The starting design is a nanobody that lays its CDR3 loop along a strand of the target, phosphoribosylglycinamide formyltransferase 1.

Target sequence: MGFKGDRWKYDEKIVSVLTKYDVTSKNGLICLAGFMRIISPQFIRKYKNRIMNIHPALLPAFTGLDAQKQAIKYGAKYSGCTVHFVDDGVDTGPVIVQAIIKVNDNDTEKTLSKRILIKEHQMYPEAIRLFAEKKIRIVGRRTIIKD

Starting nanobody: QVQLVESGGGLVQPGGSLRLSCAASGSIYRRYRMGWYRQAPGKQRELVAHITRDGTTNYADSVKGRFTISRDNAKNTVYLQMNSLKPEDTAVYYCNERAPIYFIDAYGRLKPYESWGQGTQVTVSS

Computed backbone of the complex, before any changes:
């Protein structure tokens, strides 16, 4: 996590690559998958409402690292995954879609994580499709999904 | 769900020509980047040509001067005109589409969001 190098240089490198391939704030989308590094406010502002993340919990519950472990330790009966836009906070941007996963009495962090990951792989492409088809309207902290 | 359908492959004699077509359906960013790759038996898939949204082309050295990539943005279709075909051009040709979407994985690596067709066989033999 802290090993990912200099935050400023990494963000600048990403912007350079995206610019080289003509991925802009008008046409592009950036999708985080398992990326735990805090993104700079400048980068978020440059790509406002064009950065998504997928988190393995039903936000706002179980934010941050080890969400599946948090769910098991808490004794939650349900968890899931959430696709949301990225803002300056950790796991705080507007939610796009969520999927509910039952936490079984015999689940471990590993078994729950595996089951959630399967759902993430189904849900993330759906969120991307909704974005690309311009079916997501952001109203304050909420999203309105057009059918 | 982007679907890419290739057509135009076949058997042709050395020196002949073929025109491959790739129609994309359901594409959300159908005007971003499209390209052709090929894979001969026992070899790795290699780039043949790609064309960007603004019409900028790039070709593998092995096909420069013989192949021309073009696109019809209204039809979301990319074409590969293959002239002066040689036996070494024999391969399955795959259409590729990239959206202006990038994933950043757990290791911080940028990965393009892309789709592949099922491929069309091109065979060049006497």

Residues are numbered sequentially along each chain, not by an antibody scheme. All structures and outcomes here are computed predictions, untested by experiment.

The backbone of binder residues Pro100, Tyr102, Ile104 and Ala106 hydrogen-bonds to that of target Leu29, Cys31 and Ala33, much as neighbouring strands pair in a sheet. Side chains from the loop reach the surrounding helices and loops, and in the binder's CDR1, Tyr29 rests on target Ala132.

## Position 28 in CDR1

Is it true that the I28P mutant binds more poorly than the starting design? No, predicted binding is comparable. The binder's Ile28 only grazes target Ile128 and Glu133, while proline settles against Ala132 and Glu133. Binder Leu110 also picks up target Leu18. These contacts bring no clear benefit, and the mutation is not kept.

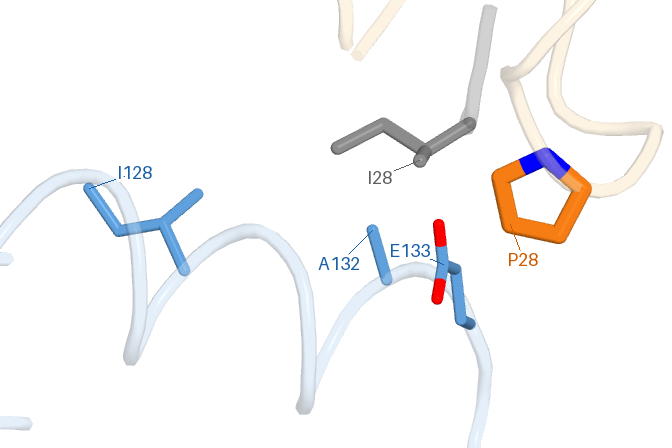
I28P near target Ile128, Ala132 and Glu133, with the old side chain gray, the new one orange and target residues blue. These views use one predicted model apiece and draw its polar contacts as dashes; the text goes by what most predictions agree on, which may be fewer bonds.

## Position 113 in CDR3

Does Y113N sacrifice binding strength? Yes, the prediction is weaker, so tyrosine stays. The binder's Tyr113 brushes target Pro125 and Ile128, whereas the shorter, polar asparagine makes no lasting contact. Binder Phe103 also loses target Tyr124, which suggests that the tyrosine ring helps support the packing nearby.

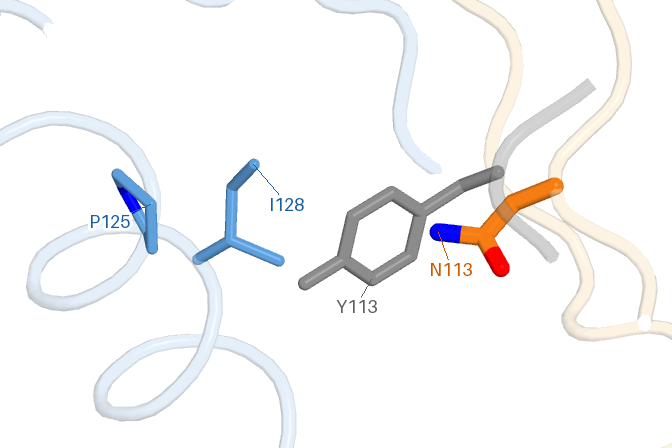
Y113N beside target Pro125 and Ile128.

## Position 102 in CDR3

Is Y102H predicted to strengthen or weaken binding? It is predicted to weaken it, and is set aside. Histidine keeps Tyr102's backbone bonds to target Leu29 and Cys31 and its contact with Leu18, but loses Val23. A smaller, more polar ring probably suits this hydrophobic patch less well. New contacts from binder Ile28 to target Glu133 and from binder Leu110 to target Leu18 do not compensate.

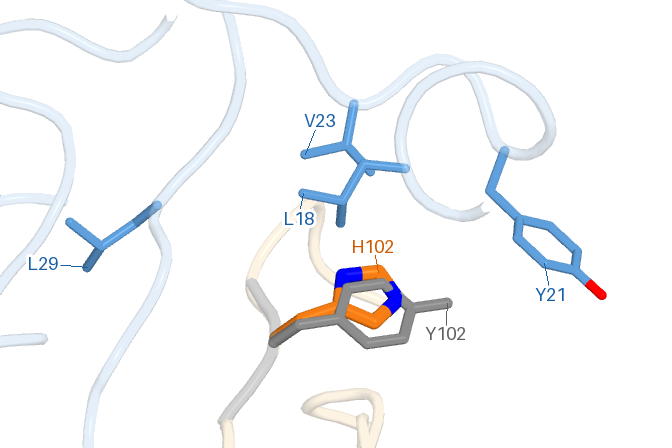
Y102H among target Leu18, Tyr21, Val23 and Leu29.

## Position 110 in CDR3

Would L110Q strengthen the binder's grip? No, the modelled grip is far weaker, and leucine stays. The binder's Leu110 lies against Ile14 and Val17 on a target helix. The mutant has no reliable pose, so its contacts cannot be read, but a polar amide is likely a poor partner for these greasy side chains.

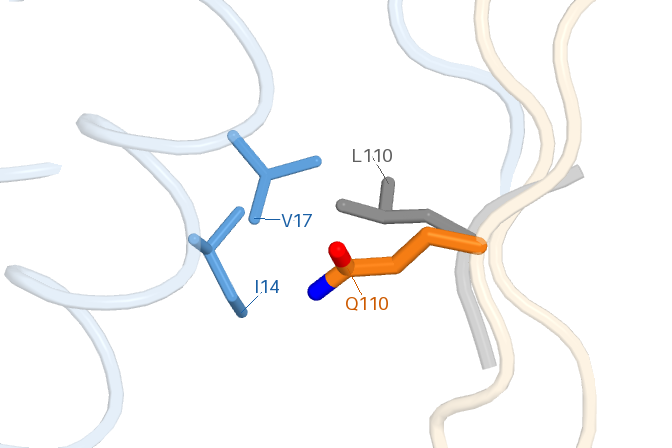
L110Q beside target Ile14 and Val17.

## Position 29 in CDR1

Does Y29F strengthen or weaken the complex? It does neither in the prediction, and is not kept. Phenylalanine retains Tyr29's contact with target Ala132 and adds Ile128. Binder Tyr32 also comes to rest on target Asp22, hydrogen-bonding to its backbone. The hydroxyl at position 29 appears dispensable.

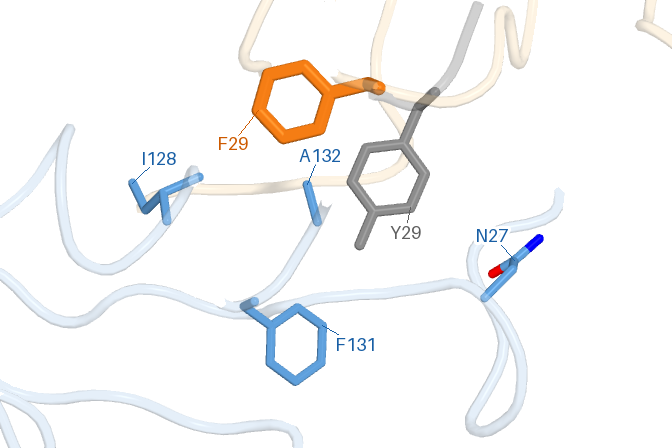
Y29F near target Asn27, Ile128, Phe131 and Ala132.

## Position 105 in CDR3

Is it true that the D105P mutant binds more poorly than the best design so far? Yes, it is predicted to bind far more poorly, and is dropped. The binder's Asp105 has only glancing contact with target Ala33 and Phe35, but it lies between residues that bond to the target's backbone. The mutant cannot be placed with confidence. Proline's rigid ring may deny the loop the shape that this pairing needs.

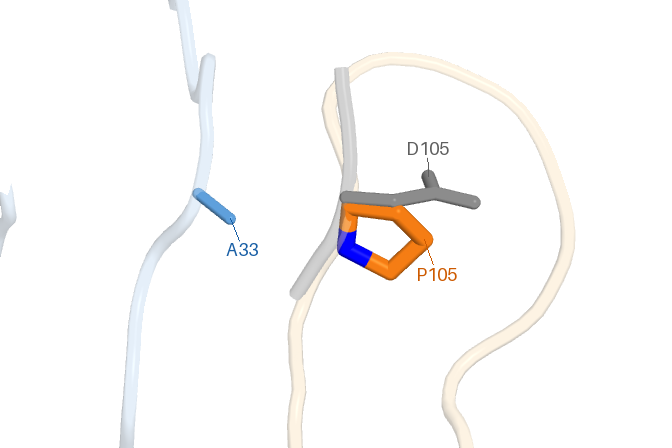
D105P next to target Ala33.

## Position 103 in CDR3

Does F103W sacrifice binding strength? No, predicted strength is preserved. Like the binder's Phe103, tryptophan sits against target Cys31, Tyr124 and Ile128, and it also reaches Ala33. Binder Leu110 gains target Leu18 as well. There seems to be room for a larger ring but little reward, so phenylalanine stays.

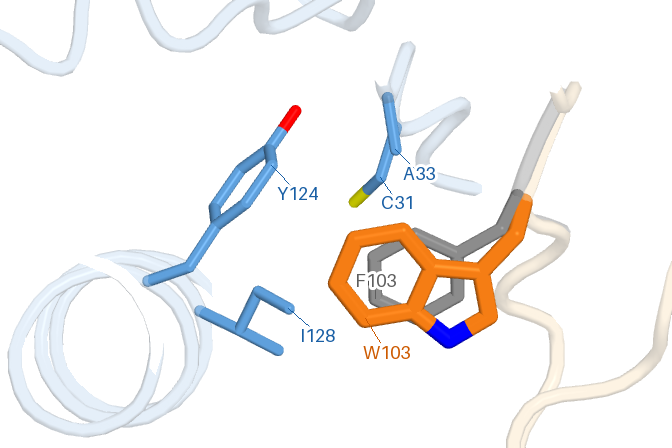
F103W among target Cys31, Ala33, Tyr124 and Ile128.

## Position 105 again

Is D105N predicted to strengthen or weaken binding? Neither: predicted binding stays about the same, and aspartate remains. Asparagine skims target Ala33 and Phe35 just as the binder's Asp105 does. The negative charge therefore seems unimportant, which fits the idea that proline's trouble lies in the backbone.

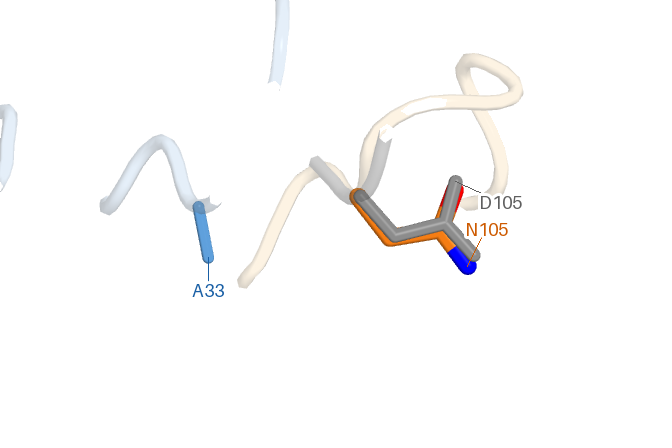
D105N next to target Ala33.

## Position 106 in CDR3

Would A106P strengthen the binder's grip? No, computed binding stays roughly where it was, and the mutation is not kept. Proline still touches target Gly34 but, lacking an amide hydrogen, gives up Ala106's backbone bond to target Ala33. That bond, at the end of the paired stretch, appears expendable.

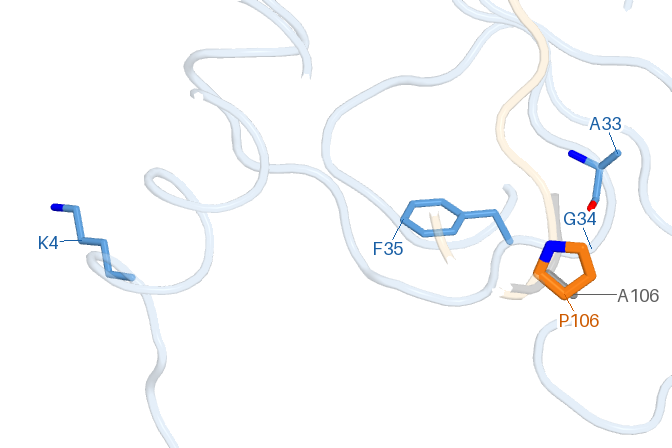
A106P near target Lys4, Ala33, Gly34 and Phe35.

## Position 102 again

Does Y102R strengthen or weaken the complex? It greatly weakens the predicted complex, and is discarded. The binder's Tyr102 covers target Leu18 and Val23, while the arginine mutant finds no dependable pose. Burying a charge among these side chains is probably costly, in line with the milder penalty for histidine.

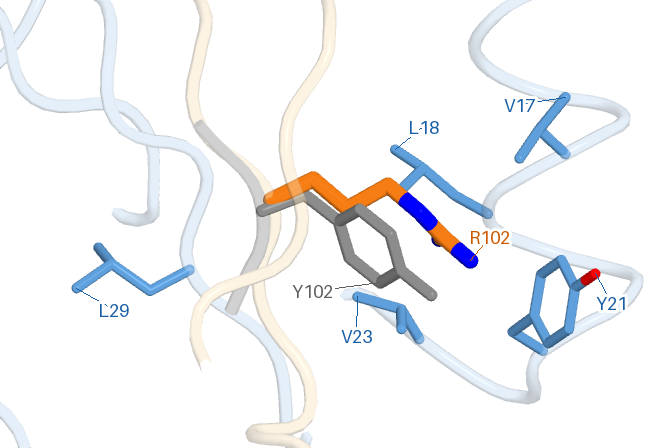
Y102R, with the mutant laid onto the earlier design's pose, among target Val17, Leu18, Tyr21, Val23 and Leu29.

## Position 31 in CDR1

Is it true that the R31F mutant binds more poorly than the best design so far? No, it is predicted to bind more strongly, and it becomes the best design so far. Neither arginine nor phenylalanine at binder position 31 stays in contact with the target, so direct contacts do not explain the gain. The neighbouring Tyr32 gains a hydrogen bond to the backbone of target Asp22, but that bond also appears with Y29F, to no advantage.

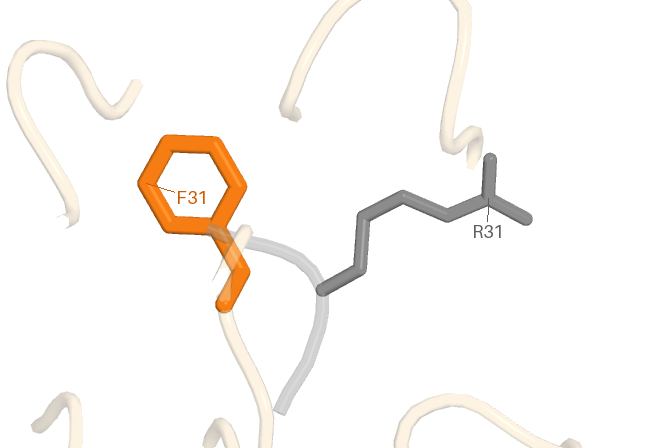
R31F, with the old binder laid onto the new pose and no target residue close enough to be drawn.

## Position 104 in CDR3

Does I104V sacrifice binding strength? Yes, predicted strength falls below that of the R31F design, so isoleucine stays. Valine keeps the backbone bonds to target Cys31 and Ala33 and still meets Leu32 and Phe35, but it loses Ile30. The extra carbon of the binder's Ile104 seems to fill useful hydrophobic space.

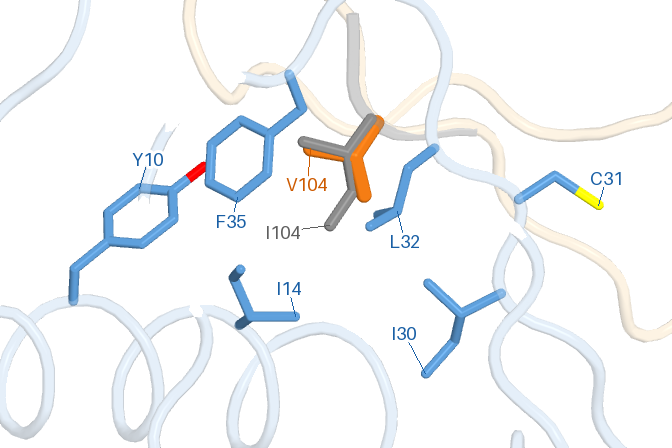
I104V among target Tyr10, Ile14, Ile30, Cys31, Leu32 and Phe35.

## Another side chain at 102

Is Y102M predicted to strengthen or weaken binding? It is predicted to strengthen it, making R31F/Y102M the best design so far. In the R31F design, the binder's Tyr102 touches target Leu18, Tyr21 and Val23. Methionine keeps these contacts and the backbone bonds to Leu29 and Cys31.

The differences lie nearby, where binder Arg98 and Pro112 close in on target Tyr21. Meanwhile binder Ile28 leaves target Ala132, binder Ile101 leaves target Leu29, and binder Tyr32 loses its bond to the Asp22 backbone. A flexible, nonpolar side chain may fit this patch more easily than tyrosine, without the polarity of histidine or arginine.

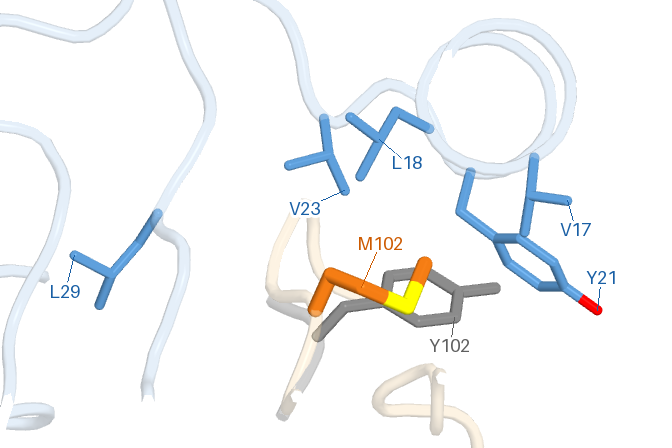
Y102M among target Val17, Leu18, Tyr21, Val23 and Leu29.

## Position 108 in CDR3

Would G108R strengthen the binder's grip? No, the modelled grip is much the same, and glycine stays. The backbone of the binder's Gly108 hydrogen-bonds to target Tyr10. Arginine trades that bond for packing against Tyr10, Phe35 and Arg37, and brings its positive charge close to that of Arg37. The gains and costs may cancel.

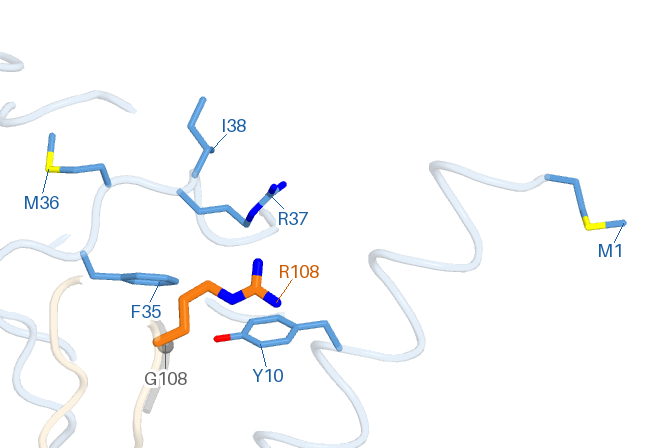
G108R near target Tyr10, Phe35, Met36, Arg37 and Ile38.

## Position 110 again

Does L110I strengthen or weaken the complex? It does neither in the prediction, so leucine remains. Isoleucine covers target Ile14 and Val17 as the binder's Leu110 does. Elsewhere, binder Tyr29 gains a hydrogen bond to the backbone of target Asn27, and binder Met102 loses target Val23. Taken with the glutamine result, this suggests that hydrophobicity matters more here than exact branching.

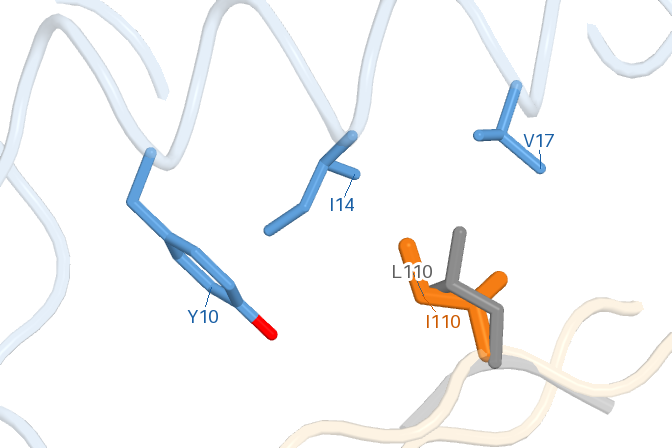
L110I near target Tyr10, Ile14 and Val17.

## What does this target want from a binder?

The best design overall is R31F/Y102M. It is predicted to bind far better than the starting nanobody, with moderate confidence in the modelled interface.

Final nanobody: QVQLVESGGGLVQPGGSLRLSCAASGSIYRFYRMGWYRQAPGKQRELVAHITRDGTTNYADSVKGRFTISRDNAKNTVYLQMNSLKPEDTAVYYCNERAPIMFIDAYGRLKPYESWGQGTQVTVSS

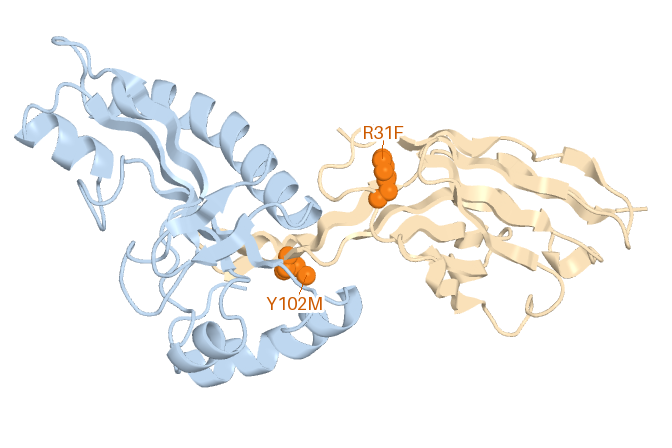
The whole final complex, with the target pale blue, the binder pale orange and the side chains that differ from the start as orange spheres.

The predictions favor a CDR3 whose backbone pairs with the target strand from Leu29 to Ala33, with hydrophobic side chains around it. Binder position 102 does best with methionine against target Leu18, Tyr21 and Val23. Position 103 takes phenylalanine or tryptophan against target Cys31 and Ile128. Position 104 prefers isoleucine, which reaches target Ile30, and position 110 takes leucine or isoleucine against target Ile14 and Val17.

In the binder's CDR1, either aromatic tried at 29 suits the target helix around Ala132, and phenylalanine is favored at 31 for reasons that remain unclear. Binder positions 28, 106 and 108 tolerate the mutations tried, without gaining from them.

The predictions argue against polar or charged replacements at binder positions 102 and 110, shortening Ile104, replacing Tyr113 with asparagine, and proline at 105.